User: The target is a sigma-54-dependent Fis family transcriptional regulator from Gammaproteobacteria, possibly just one domain of it.

Target sequence: MQNTTFSQHAQQVLTTARGEGNGPASDPSIARSWLRCLEDYHLDPARSQAPLVLEHGRLLETRERLRQVLHIADGEMNSLHQQLSGAGHAVLLTDAHGVILNCVTAPTERRIFERAGLWLGADWSEASEGTNGIGTCLVERQALTIHQNEHFRGRHTGLTCSASPVFDPHGELLAVLDVSSARADVSRQSQFHTMALVNLSAKMIESCYFLRHYQHQWLLRFHLQA

Starting 88-residue minibinder: SDNRERMLEILRGMLKLAQLILQRAEMSPGSNSEKSKETKKELRKLIKELKEFIEDVESGGDMSEDEIFDEAKEFFKEVIKLLARQRQ

Backbone model:
């Protein structure tokens, strides 16, 4: 059995993208993403640095600007975490640029996810981190799973991430909801169930956002007319 | 009739949310617990009542806008109550 290292993974990405071998990127959206990473973003799959973290003041400004969706999403994120049995998963919400704005983890596992770069303010855009659940979800505007060695960067191949976009009522991208695991025993088959829960939770956030967005106007109009 | 159409949009949004809450309850690992079964029963009743109310409003029944608004407020409270219960 071959041990996969950052360097071995990087070679596999390069040979697969050049059409020289059978890679793990059988999903057309993953293959397209790997090509973007190499040809458009000029990323190095062997690069080992952690994701960049947004400056604290700018993170606070972004969180304030998105406070309504963060408030709505917090309850759904906690519920989703509980439905996944909690342990071994991080539930994340990002803005439309891939910056993590909220995380729900078991307190005892926070350091594991922080070391993986899944932390408040971390930039998981595809242009920064390559193929990953958050960044690739943003580009494709579709729910998807990036499982282990499907990640572009070797640093991230210990992760399995299932993400779904969250749209506002006008169809504009508002956020990304993500569930990530760093457990080696996660199967791709288990992600079918996880993805269904993530999709449902994203739709719940969208529906609550619609109703909350009109709640004040609705109540004020009724009072003024009454 | 603009207020009536706006109220229908909001009612349809409540119906959608109630349906999503039920779908999540049906996917839950503890979906056969006594508490979960009771919550699903309440959701199915709420969904049925919401559908019937929306049909009444669409058909142009004799309800005034104030009566529609008052009933919509009660539906909204029920949906939010059931959402909060599920999140526990």
């Amino acid at each position: 059995m071959q041990n996969t290292t950052f360097s071995q993974h990087a070679q596999q990405v390069l040979t697969t993208a050049r059409g020289e071998g059978n890679g793990p990127a059988s999903d057309p959206s993953i293959a397209r993403s790997w090509l973007r990473c190499l040809e458009d973003y000029h990323l190095d799959p062997a690069r080992s640095q952690a994701p960049l973290v947004l400056e604290h003041g700018r993170l606070l400004e972004t969180r304030e600007r998105l406070r309504q969706v963060l408030h709505i999403a917090d309850g759904e994120m906690n519920s989703l975490h509980q439905q996944l049995s909690g342990a071994g998963h991080a539930v994340l919400l990002t803005d439309a640029h891939g910056v993590i704005l909220n995380c729900v983890t078991a307190p005892t596992e926070r350091r594991i996810f922080e070391r993986a770069g899944l932390w408040l303010g971390a930039d998981w855009s595809e242009a920064s981190e390559g193929t990953n659940g958050i960044g690739t979800c943003l580009v494709e505007r579709q729910a998807l799973t990036i499982h282990q060695n499907e990640h572009f960067r070797g640093r991230h191949t210990g992760l399995t991430c299932s993400a779904s976009p969250v749209f506002d009522p006008h169809g504009e991208l508002l956020a990304v909801l993500d569930v990530s695991s760093a457990r080696a025993d996660v199967s791709r088959q288990s992600q079918f169930h996880t993805m269904a829960l993530v999709n449902l939770s994203a739709k719940m956030i969208e529906s609550c956002y619609f109703l909350r967005h009109y709640q004040h106007q609705w109540l004020l109009r009724f009072h003024l007319q009454a | 009739s603009d207020n009536r159409e706006r109220m229908l949009e909001i009612l349809r949004g409540m119906l959608k949310l109630a349906q999503l809450i039920l779908q999540r309850a049906e996917m839950s690992p503890g979906s056969n617990s006594e508490k979960s079964k009771e919550t699903k029963k309440e959701l199915r009743k709420l969904i049925k009542e919401l559908k019937e109310f929306i049909e009444d409003v669409e058909s142009g029944g004799d309800m005034s806008e104030d009566e529609i608004f008052d009933e919509a407020k009660e539906f909204f409270k029920e949906v939010i109550k059931l959402l909060a219960r599920q999140r526990q």

What does the site look like?

Expert: It is helical. One target stretch includes Glu76, Ser79 and Gln83; another, largely hydrophobic, runs through Leu200, Met204 and Leu211 toward Trp218 and Phe222. The binder meets them with its first and third helices. Every structure and outcome here is computed, not measured.

User: Say we engineer Q23H into the binder. Gain, loss, or no real change in binding?

Expert: A large predicted loss. Binder Gln23, in helix 1, rests against target Leu200, which histidine only grazes. Binder Met27 also loses target Ala196, although binder Phe69 picks up target Leu219. The rigid ring may fit this spot poorly. The starting design remains the running best.

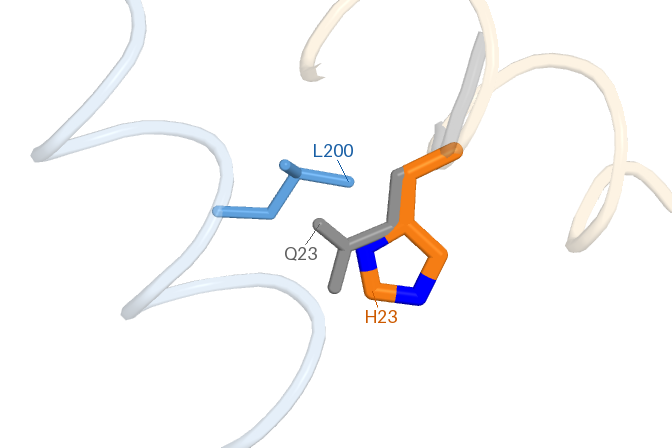
Q23H beside target Leu200, with the old side chain gray, the new one orange and target residues blue. Each close-up shows one of several predicted models, with close polar atoms joined by dashes; the text follows the consensus of the predictions, so the two can differ.

User: Would R24K/Q88M be a gain or a loss for binding to the target?

Expert: A predicted gain. In binder helix 1, Lys24 keeps arginine's salt bridge to target Glu76, trades packing on Leu200 for Met204, and adds hydrogen bonds to Ser79, Ser201 and, through the backbone, Gln83. The binder's loop residue 88 goes from brushing target Gln82 to no lasting contact. Lysine's compact charged tip plausibly suits this polar cluster, though neither change is tested alone. Both enter the running best.

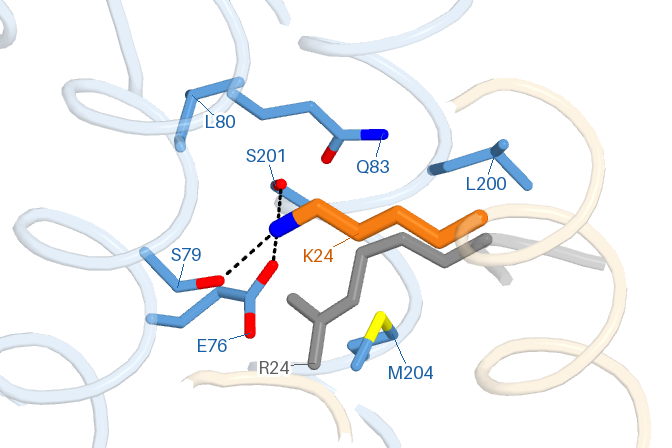
R24K among target Glu76, Ser79, Gln83, Ser201 and Met204.

User: Would ordering S59R give me a better binder than I have now?

Expert: No, an equivalent one is predicted. Binder position 59, in helix 2, makes no stable target contact as serine or arginine. Elsewhere, binder Met7 loses target Trp218 and binder Lys24 loses its bond to target Ser201, apparently at little cost. Ser59 stays.

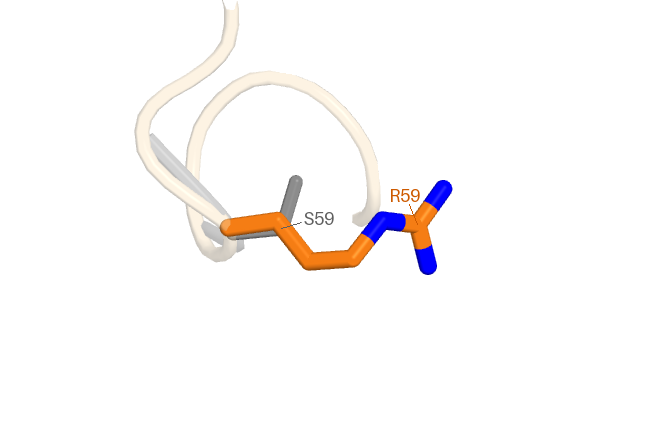
S59R, with no target residue near enough to draw.

User: Might the L20M/F76H variant be expected to bind the target more poorly?

Expert: Yes, much poorer binding is expected, in a different pose. Binder Leu20 lies on target Lys203 and Met204, whereas methionine lands on Phe192 and His193. In helix 3, binder Phe76 leaves target Leu211 and Gln215, and its replacement hydrogen-bonds to target Glu76 and Ser201. A polar ring may favor other partners, but either change could drive the move. Neither is kept.

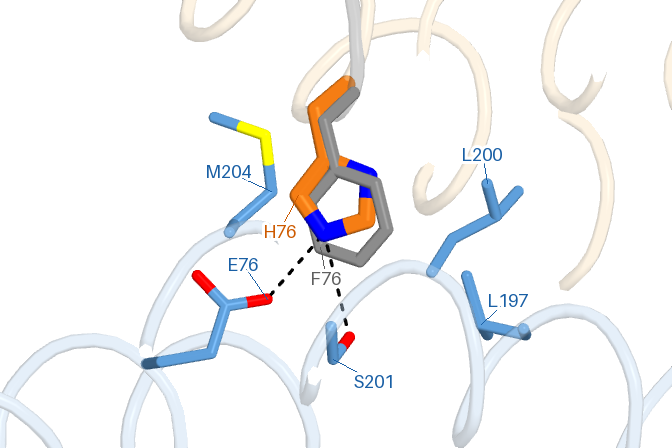
F76H near target Glu76, Leu200, Ser201 and Met204, with the old binder laid onto the new pose.

User: What happens to binding when the binder carries M7R/L17Q/F69H?

Expert: It probably deteriorates sharply, and no reliable placement emerges. Binder Leu17, in helix 1, normally nestles among target Met204, Ser207, Cys208 and Leu211, while binder Met7 and Phe69 cover target Trp218 and Phe222. Making all three more polar probably removes too much hydrophobic contact, but the blame cannot be divided. The running best stands.

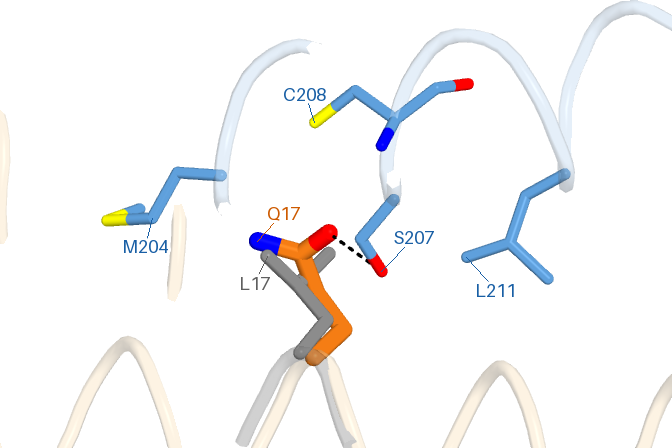
L17Q with target Met204, Ser207, Cys208 and Leu211.

User: Say we build in K24D/S28F. Gain, loss, or no real change?

Expert: A large predicted loss, with the binder docked differently. Binder Asp24 gives up lysine's network around target Glu76 and hydrogen-bonds to His193 instead. In the adjoining binder loop, Ser28's hydrogen bond to target Gln83 disappears, and phenylalanine finds no steady partner. Placing a negative charge near target Glu76 is a likely cause, though not isolated here. Both changes are dropped.

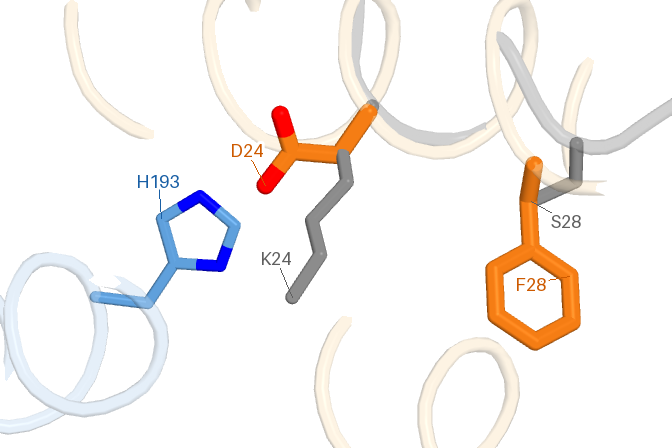
K24D/S28F and target His193, with the old binder laid onto the new pose.

User: Would L17F/F76T be a gain or a loss?

Expert: A large loss is predicted. Binder Phe17 touches the same target residues as leucine, but binder Thr76 no longer reaches target Leu211 or Gln215. Binder Asn3 and Met7 also lose target Phe222 and Trp218, respectively. Threonine may leave a gap, or the new ring may crowd its neighbors. Neither carries forward.

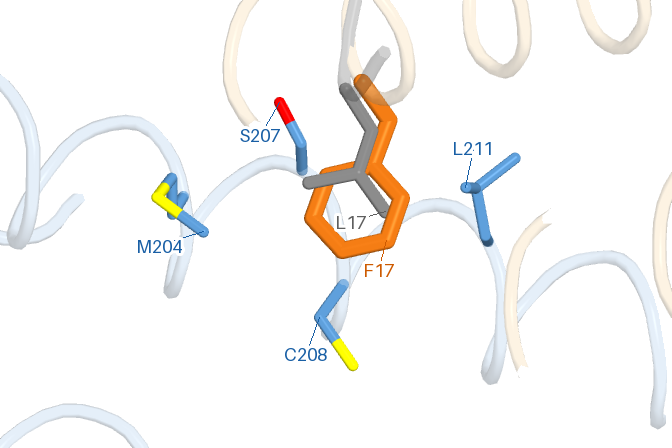
L17F against target Met204, Ser207, Cys208 and Leu211.

User: Would ordering F69R give me a better binder?

Expert: Yes, a better binder is predicted. Binder Phe69, in helix 3, packs against target Trp218, Leu219, Phe222 and His223, while arginine only skims Trp218, Leu219 and Leu220. Arginine can pair favorably with aromatic rings, but these thinner contacts do not explain the gain. F69R joins the running best.

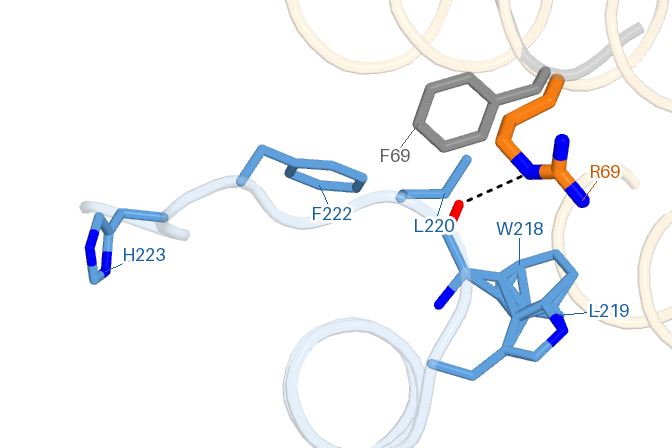
F69R near target Trp218, Leu219, Leu220, Phe222 and His223.

User: Might R6W/S28Q be expected to bind more poorly?

Expert: No; binding should be similar. Early in binder helix 1, Arg6 hardly meets target Gln217, whereas tryptophan lies against Tyr214 and Trp218. Binder Gln28 replaces serine's hydrogen bond to target Gln83 with packing. The effects may cancel, or both may be small. The running best is unchanged.

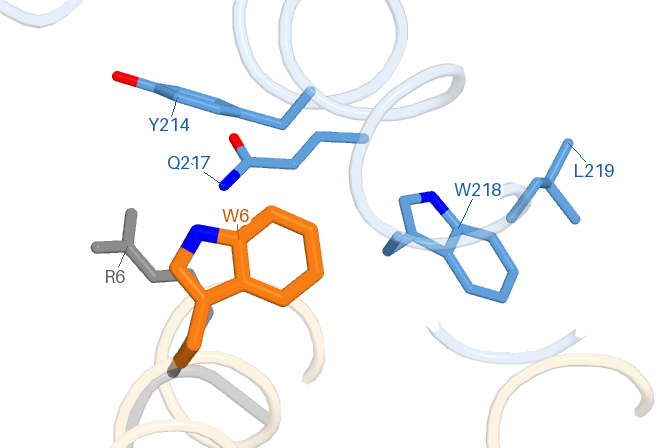
R6W near target Tyr214, Gln217 and Trp218.

User: What happens when the binder carries K73R?

Expert: Binding probably stays level. Binder position 73, in helix 3, switches from target Leu220 to Trp218, against which binder Arg69 now also settles. Either long, positive side chain seems to serve here. Lys73 stays.

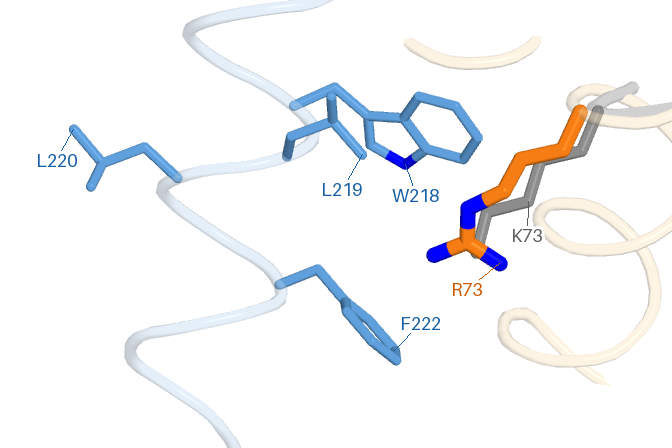
K73R near target Trp218, Leu220 and Phe222.

User: Say we introduce R87T. Gain, loss, or no real change?

Expert: A large predicted loss. Binder Arg87, at the end of helix 3, lies along target Gly75, Glu76 and Ser79 and forms a salt bridge with Glu76. Threonine retains only Ser79, suggesting that reach and positive charge matter here. Arg87 stays.

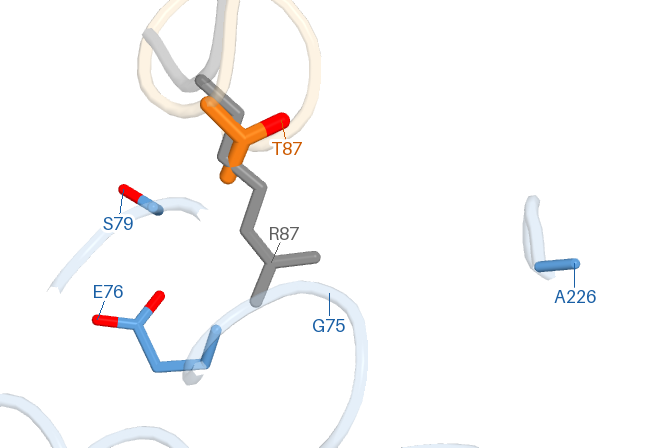
R87T beside target Gly75, Glu76 and Ser79.

User: Would K24T be a gain or a loss?

Expert: A large loss in the prediction, and the pose shifts. Binder Thr24 rests on target Lys203 and Met204, without lysine's salt bridge to Glu76 or its hydrogen bonds. Binder Ser28 also loses its bond to target Gln83. This lone change suggests that a long, positive side chain here helps hold the binder in place. Lys24 stays.

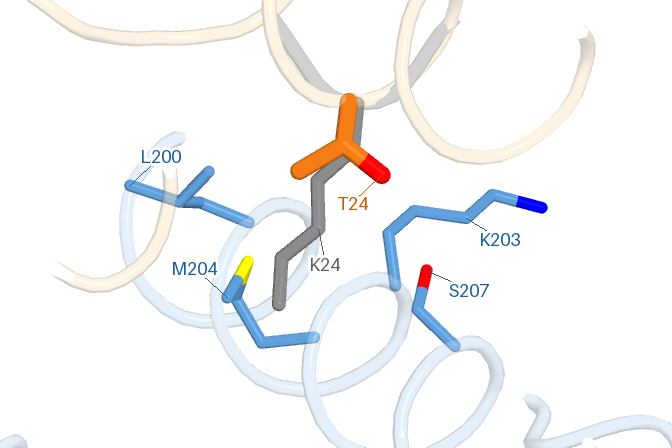
K24T near target Lys203 and Met204, with the old binder laid onto the new pose.

User: Would ordering K16A/M27Y/F76Y give me a better binder?

Expert: No, a worse binder is predicted. Binder position 16 only brushes target Ser207 either way. Binder Tyr27 keeps methionine's contacts with target Ala196 and Leu197 and adds Leu200. Binder Phe76, now packed against target Leu211, Phe222 and Leu224, becomes a tyrosine that scarcely engages the target. Its hydroxyl may suit that greasy surface poorly, though the cause is not isolated. None is kept.

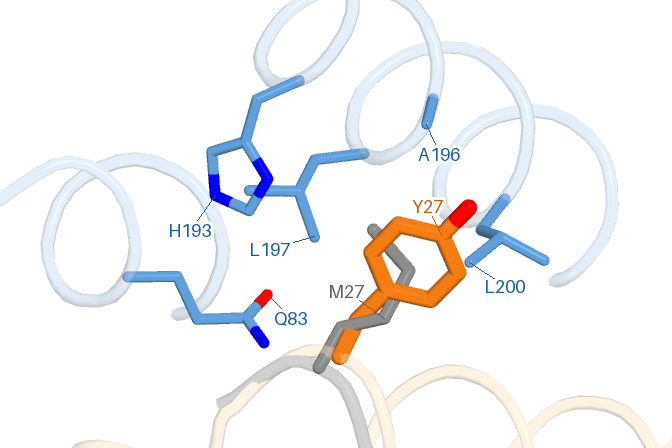
M27Y near target Ala196, Leu197 and Leu200.

User: Might R6M/I10F be expected to bind more poorly?

Expert: No; similar binding is expected. Binder Met6 goes beyond arginine's light touch on target Gln217, packing against Tyr214 and Arg221 with a backbone hydrogen bond to Tyr214. Binder Phe10 extends isoleucine's coverage of target Tyr214 and Trp218 to Leu211 and Gln215. Extra contact at this end of helix 1 seems to buy little, and the running best stands.

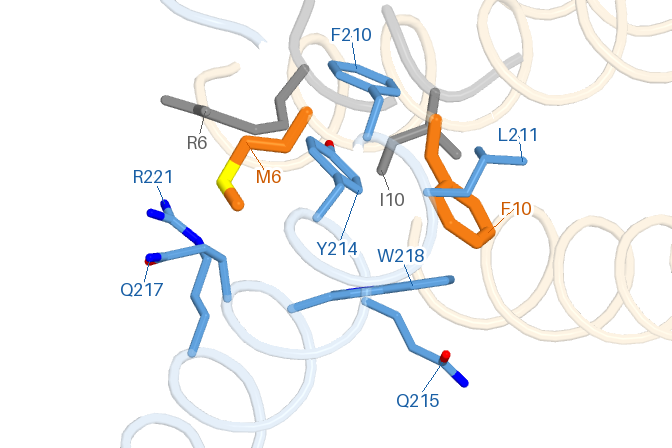
R6M/I10F near target Leu211, Tyr214, Gln215, Trp218 and Arg221.

User: What happens with I10M/K73W/L83F?

Expert: Binding probably deteriorates. Binder Met10 adds target Phe210 and Leu211, and binder Trp73 adds target Leu219. Binder position 83, in helix 3, goes from grazing target Met204 and Cys208 to pressing on them and Ile72. However, binder Arg87 loses its salt bridge to target Glu76. The added bulk may displace it, which would fit the result of R87T. All three are dropped.

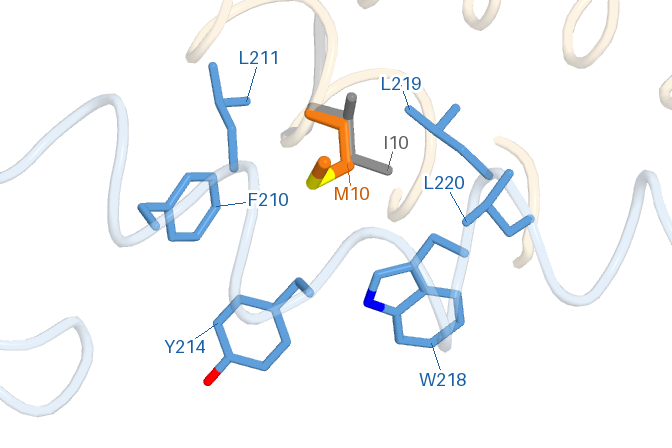
I10M among target Phe210, Leu211, Tyr214 and Trp218.

User: Say we engineer in L20Q/Q23T/D66K. Gain, loss, or no real change?

Expert: A predicted gain. Binder Gln20 keeps leucine's packing on target Lys203 and Met204, adds Leu200, and hydrogen-bonds to Ser207. Binder Thr23 stays on target Leu200, as glutamine did, and binder position 66 has no steady contact before or after. Gln20 plausibly suits this partly polar surface, but the credit cannot be separated. All three enter the running best.

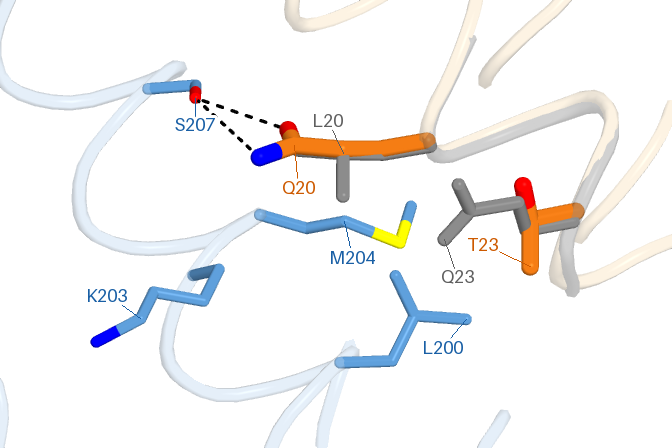
L20Q/Q23T beside target Leu200, Lys203, Met204 and Ser207.

User: Which design is best overall?

Expert: That last variant, which carries L20Q/Q23T/R24K/D66K/F69R/Q88M. It is predicted to bind far better than the starting design, with a confidently modelled interface.

Final sequence: SDNRERMLEILRGMLKLAQQILTKAEMSPGSNSEKSKETKKELRKLIKELKEFIEDVESGGDMSEKEIRDEAKEFFKEVIKLLARQRM

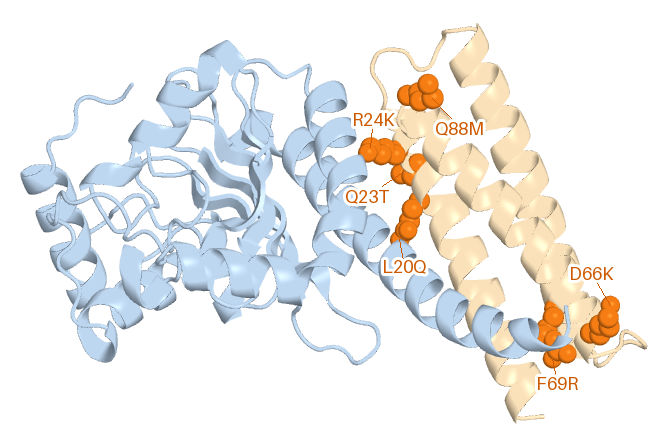
The final complex, with the target pale blue, the binder pale orange and side chains that differ from the start as orange spheres.

User: So what does this target want from a binder?

Expert: The predictions favor long, positive side chains at binder positions 24 and 87, lysine and arginine respectively, both paired with target Glu76. Threonine at either is strongly disfavored.

Along binder helix 1, they favor Leu17 in the patch around target Met204 and Leu211, with Met14 and Met27 extending the hydrophobic contact. Gln20, bonded to target Ser207, and Thr23, on target Leu200, do well together. In binder helix 3, arginine is preferred to phenylalanine at 69, near target Trp218. Binder Phe76 is worth keeping, although its replacements all come with other changes.

The predictions argue against histidine at binder position 23, an acidic residue facing target Glu76, and bulk that disturbs the salt bridges. Extra packing from binder positions 6 and 10 brings no predicted benefit in the combinations tried.